Interviewer: What surface does this nanobody cover on ribosomal silencing factor RsfS?

Target: MNLKQQLAAVTDIIEELKGEDIVTLKVLDQSADIEAIVIATGRSTQHTRGIANNVKIEAKRLGMKVVGIEGTETGHWILVDLAEVVVHVMSAKTREFYKLEKLWTGADEAEDSAPIKDNNA

Starting binder: QVQLVESGGGLVQAGGSLRLSCAASGRKGRFRTMGWYRQAPGKQRELVAAINLLGFANYGDFVKGRFTISRGNAKNTVYLQMNSLSVEDTAVYYCAATDRLLTPDTVRRPENFDYWGQGTQVTVSS

Predicted starting complex, target first:
Amino acid sequence: MNLKQQLAAVTDIIEELKGEDIVTLKVLDQSADIEAIVIATGRSTQHTRGIANNVKIEAKRLGMKVVGIEGTETGHWILVDLAEVVVHVMSAKTREFYKLEKLWTGADEAEDSAPIKDNNA
Amino acid sequence: QVQLVESGGGLVQAGGSLRLSCAASGRKGRFRTMGWYRQAPGKQRELVAAINLLGFANYGDFVKGRFTISRGNAKNTVYLQMNSLSVEDTAVYYCAATDRLLTPDTVRRPENFDYWGQGTQVTVSS
């Protein structure tokens, strides 16, 4: 299953479960083992868990490698590690606070002059 | 066999700085999360800083912007720059690593790290 097929499958699963504001970002750092990030919002911790668990289950059924799942206990930020694709399922509040999209977008603005600050200090 | 080796610890006066280094050997691939924990006598081991392959850094609440974790150019190498040190920072500092890609919540649990260094002593005098 190539990267396009993986991203399409992941996106379709999230859409079926009513995940919101789905964003796919290609990882530009050639030294990283991860090729793409998918970010989606869930309406509640139960919804984030449902989306993330279904992504994990269906990805495995489709023959994708599932390295692991993190963050299900709290449900505010759940990470599904599919080796080449990392799926983030987050509450809206958590997503706005961390602004993951800005870490992986091109550096033609703020990142050129001032690196992004870490997220908790 | 995987080994994590810390260096850079020592004695420093309050207000001073230290830079800790950790390098892994015995491993072909990159760890997905690496970081630093510390333990003072009579206290539990606590997160200082961790960084994952996505470059996302997480810090313990006590750090308050004084420390910075970074990845080195060499595979499986991390640094901890510690500034504005105080006596409360006196502890053994441990390098830790895992193949799990941890979140801010899960990185705070030391049981989620599979490999640990021997530790390096940091002592801050008043």

Designer: A largely hydrophobic patch of strands and helix, bordered by acidic loops. All structures and outcomes here are computed predictions, not measurements.

Interviewer: In the first round, will R32Y/F56L/P104L let the binder engage the target more strongly?

Designer: No, less strongly, by prediction. Binder Arg32 gives up its salt bridge to target Asp81, and in a different pose both new leucines meet target Trp104 instead of Trp77 and Tyr98. No single replacement can be blamed. The starting design remains the current lead.

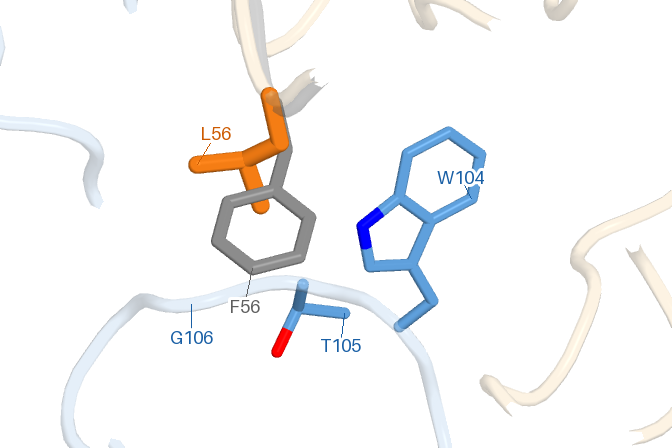
F56L near target Trp104, Thr105 and Gly106, with the old binder laid onto the new pose (old side chain gray, new orange, target blue). Dashes in these pictures mark polar contacts in a single prediction; the text counts only contacts that most of the models share.

Interviewer: Suppose F56I were introduced. What would happen to binding?

Designer: Probably little change. Binder Phe56, in CDR2, touches target Trp77, Tyr98, Leu100 and Leu103. Isoleucine keeps only Trp77 and Leu100, suggesting a smaller hydrophobic group suffices. It isn't adopted.

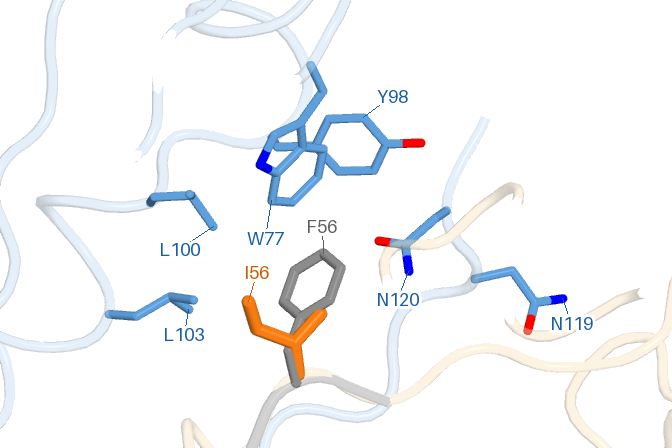
F56I among target Trp77, Tyr98, Leu100 and Leu103.

Interviewer: Would an L54F/T103S variant lose grip?

Designer: Yes, its predicted grip loosens. Binder Leu54 nestles against target Ile34, Ile37 and Trp104, and phenylalanine adds Val86 and His88. But the pose shifts, and binder positions 101 and 103 both lose target Leu79. Extra contacts at one position needn't improve the whole interface.

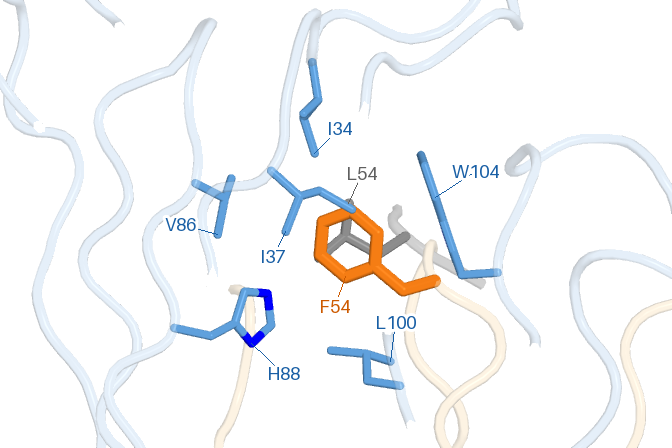
L54F beside target Ile34, Ile37, Val86, His88 and Trp104.

Interviewer: Will L54F alone make it engage more strongly?

Designer: No, predicted binding is far weaker. Leucine's hydrophobic contacts give way to no reliable placement at all. The ring may be too bulky, though why it fares less badly alongside T103S is unclear.

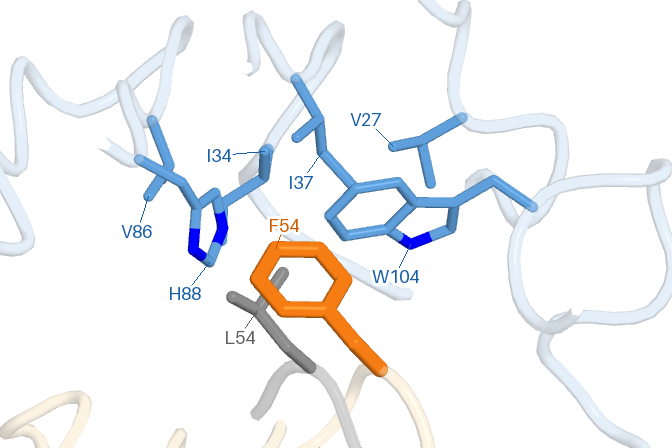
L54F with target Val27, Ile34, Ile37 and Trp104.

Interviewer: What would happen with L101W?

Designer: Binding is expected to weaken greatly. Binder Leu101, in CDR3, lies against target Leu79, Asp81 and Val86. With tryptophan the binder's placement becomes uncertain, perhaps because those strands leave too little room.

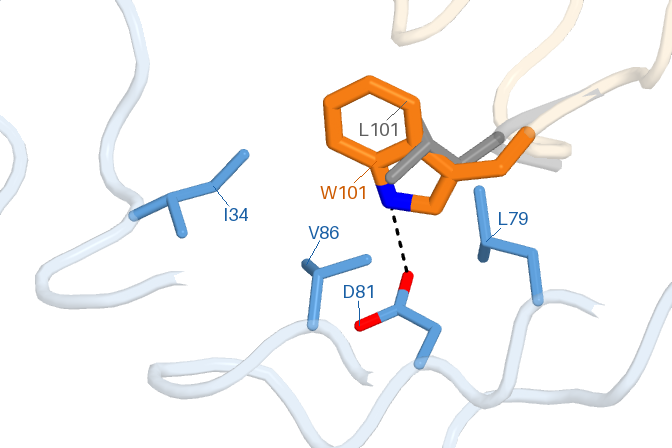
L101W near target Ile34, Leu79, Asp81 and Val86.

Interviewer: Would Y59N cost it grip?

Designer: No, the modelled grip stays about the same. Binder Tyr59, in CDR2, rests on target Asp118, while asparagine makes no lasting contact, so that loop contact seems dispensable.

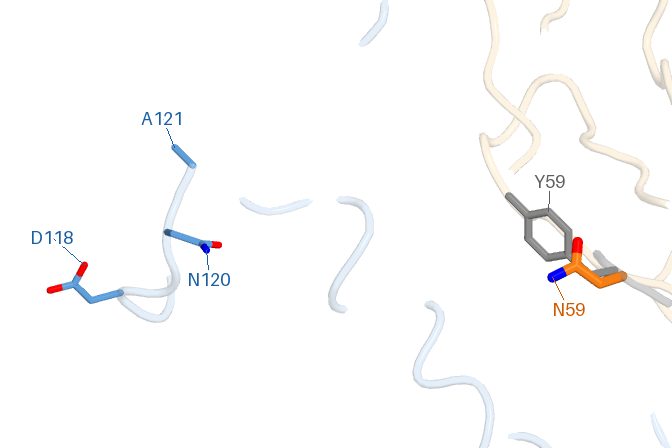
Y59N near target Asp118, Asn120 and Ala121.

Interviewer: Will Y59H strengthen engagement?

Designer: No, it is predicted to bind about as strongly. Histidine leaves target Asp118 and only grazes Asn119 and Asn120. The starting design is still the current lead.

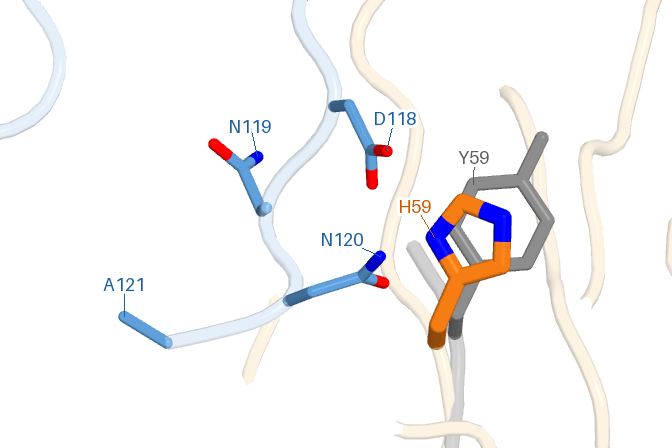
Y59H near target Asp118, Asn119 and Asn120.

Interviewer: Suppose R30Y/F56I/D105E were introduced?

Designer: Predicted binding improves, making this the current lead. In CDR1, Tyr30 keeps arginine's contact with target Ser31 and adds a hydrogen bond to its backbone. In CDR3, the longer Glu105 keeps aspartate's hydrogen bond to target Thr74 and also lies against it. Binder Ile56 again touches target Trp77 and Leu100. The pose shifts, and the credit can't be divided.

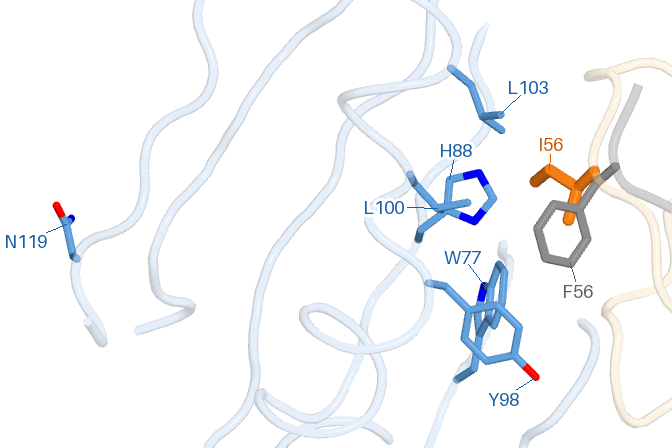
F56I among target Trp77, Tyr98, Leu100 and Leu103.

Interviewer: Would this lead lose grip with Y59N?

Designer: No, its computed grip tightens, and the replacement stays. Neither tyrosine nor asparagine steadily touches the target now, so contacts don't explain it. Still, a replacement that is neutral in one background can help in another.

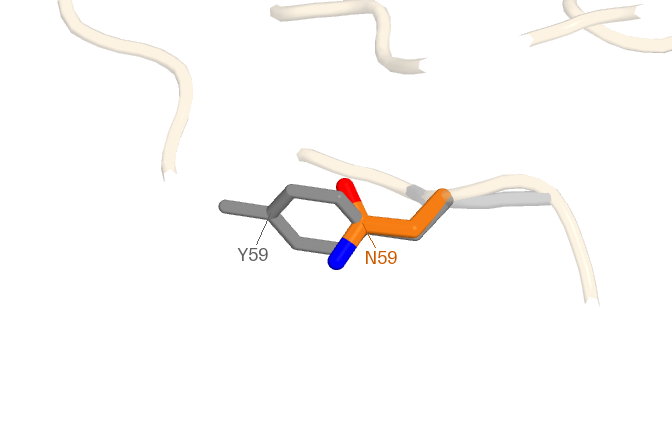
Y59N, with no target residue close enough to draw.

Interviewer: Will K28T/Y30P let it engage more strongly?

Designer: Yes, more strongly in the prediction, and both carry forward. Binder position 28 has no stable contact either way, and Pro30 gives up target Ser31. Meanwhile, framework Lys75 gains a salt bridge to target Asp29. A reshaped CDR1 might allow that, but neither replacement is isolated.

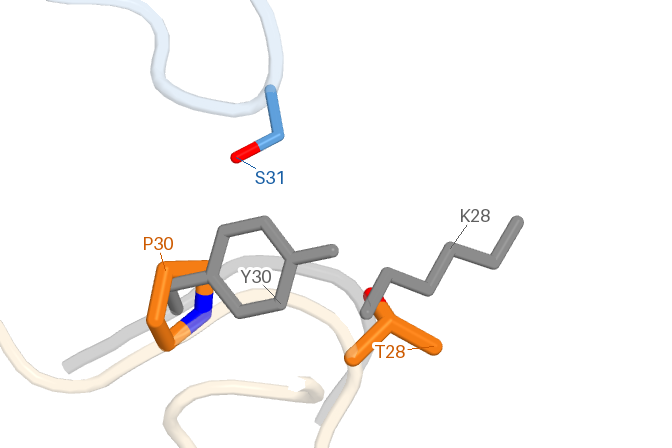
K28T/Y30P near target Ser31.

Interviewer: What would V107S do to binding?

Designer: It is expected to improve it, and joins the current lead. This CDR3 position has no consistent target contact before or after. Polar serine may suit a solvent-facing spot, but that is conjecture.

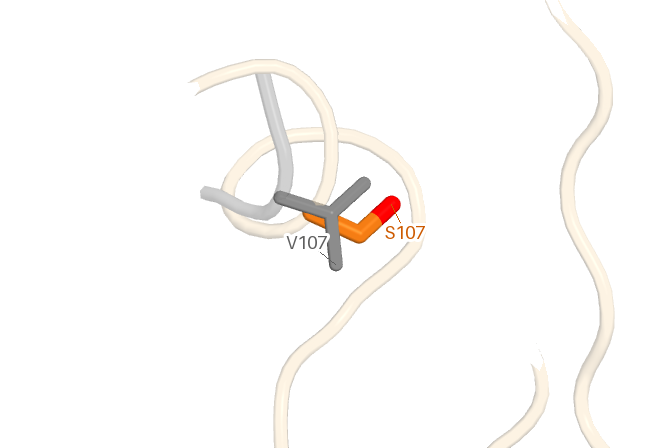
V107S, with no target residue within drawing distance.

Interviewer: If T103I were made, would the binder lose grip?

Designer: No, its predicted grip tightens, and isoleucine is kept. Binder Thr103 touches target Trp77 and Leu79; isoleucine holds both and adds Glu70. A wholly nonpolar side chain plausibly suits that ring and leucine better. As the pose shifts, the binder gains hydrogen bonds from its Leu54 backbone to target Trp104 and from its Thr106 to target Glu70.

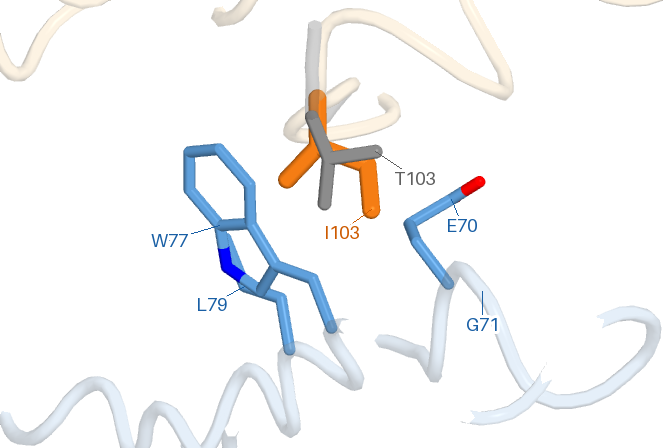
T103I beside target Glu70, Gly71, Trp77 and Leu79.

Interviewer: Will I103T/E105D give stronger engagement?

Designer: No, weaker, as modelled. Threonine loses target Glu70, the shorter aspartate only brushes target Thr74, and both hydrogen bonds gained last round disappear. Reach may matter at binder position 105, though this pair doesn't isolate it.

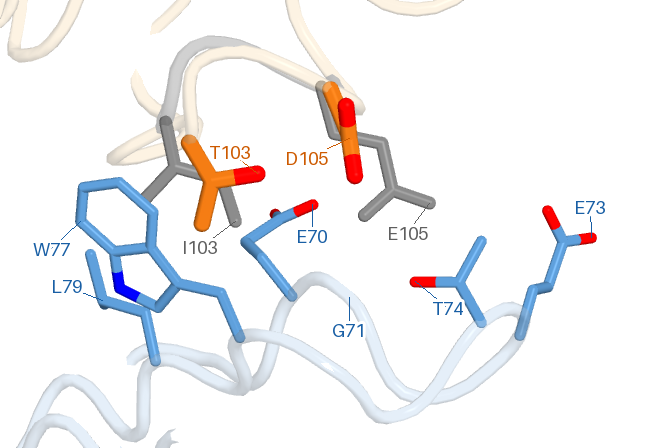
I103T/E105D near target Glu70, Thr74, Trp77 and Leu79.

Interviewer: Suppose L54W/I103M went into the current lead?

Designer: Predicted binding weakens sharply. Tryptophan at binder position 54 loses target Ile34 and Trp104 while reaching Leu79 and His88. Methionine keeps isoleucine's partners, but binder Glu105 loses target Thr74. Given the phenylalanine rounds, I suspect the bulky ring, without clearing methionine.

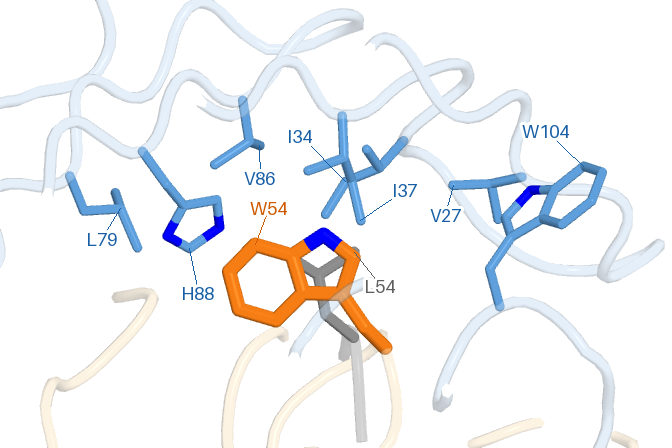
L54W among target Ile34, Ile37, Leu79, His88 and Trp104.

Interviewer: Would R109K loosen its grip?

Designer: No, the expected grip is about the same. Either side chain at this CDR3 position forms a salt bridge with target Glu73, so positive charge appears sufficient. Arginine stays.

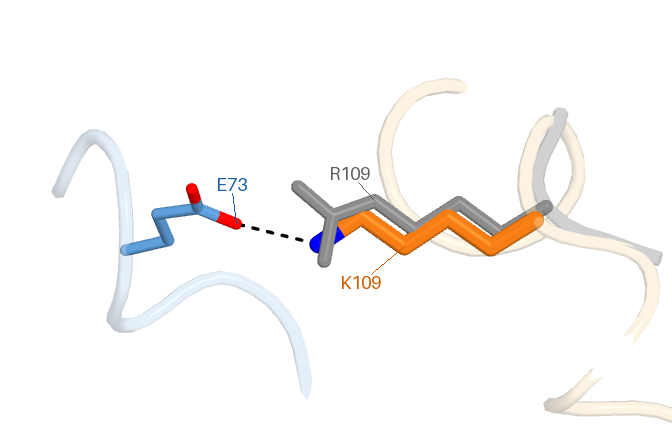
R109K beside target Glu73.

Interviewer: Will L54D let it engage more strongly?

Designer: No, less strongly, by prediction. Aspartate still touches target Ile34, Ile37 and Trp104, but loses Val86 and the backbone hydrogen bond to Trp104. Placing a charge among hydrophobic residues is probably costly.

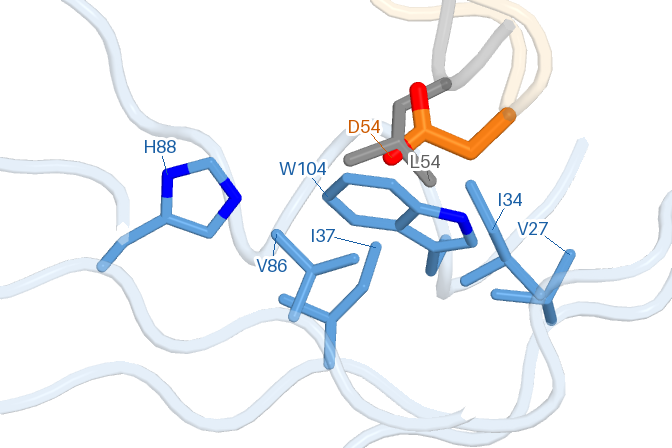
L54D among target Ile34, Ile37, Val86 and Trp104.

Interviewer: Which design is best overall?

Designer: The one carrying K28T/R30P/F56I/Y59N/T103I/D105E/V107S. It is predicted to bind far better than the start, with a confidently modelled interface.

Its sequence: QVQLVESGGGLVQAGGSLRLSCAASGRTGPFRTMGWYRQAPGKQRELVAAINLLGIANNGDFVKGRFTISRGNAKNTVYLQMNSLSVEDTAVYYCAATDRLLIPETSRRPENFDYWGQGTQVTVSS

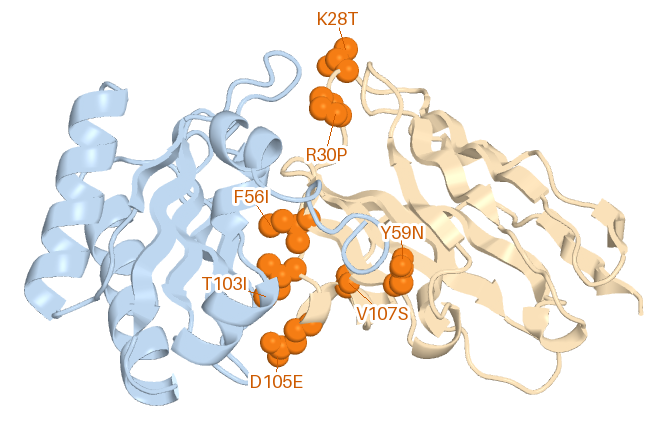
The final complex, target pale blue and binder pale orange, with side chains that differ from the start as orange spheres.

Interviewer: So what does this target want from a binder?

Designer: The predictions favor medium-sized aliphatic side chains at the centre: binder Leu54 against target Ile34, Ile37, Val86 and Trp104, binder Leu101 against target Leu79 and Val86, and binder Ile103 against target Trp77 and Leu79. Binder Pro104 and a hydrophobic residue at 56, either isoleucine or phenylalanine, also cover target Trp77.

Around that centre, the favored design offers polar partners. Binder Arg32 pairs with target Asp33 and Asp81, while binder Lys75, Arg100 and Arg109 meet target Asp29, Glu70 and Glu73 respectively, with lysine also serving at 109. Binder Glu105 and Thr106 hydrogen-bond to target Thr74 and Glu70. Positions without direct contacts, such as binder 59 and 107, can matter too. The predictions argue against aromatic rings or aspartate at 54, tryptophan at 101, and a return to threonine at 103.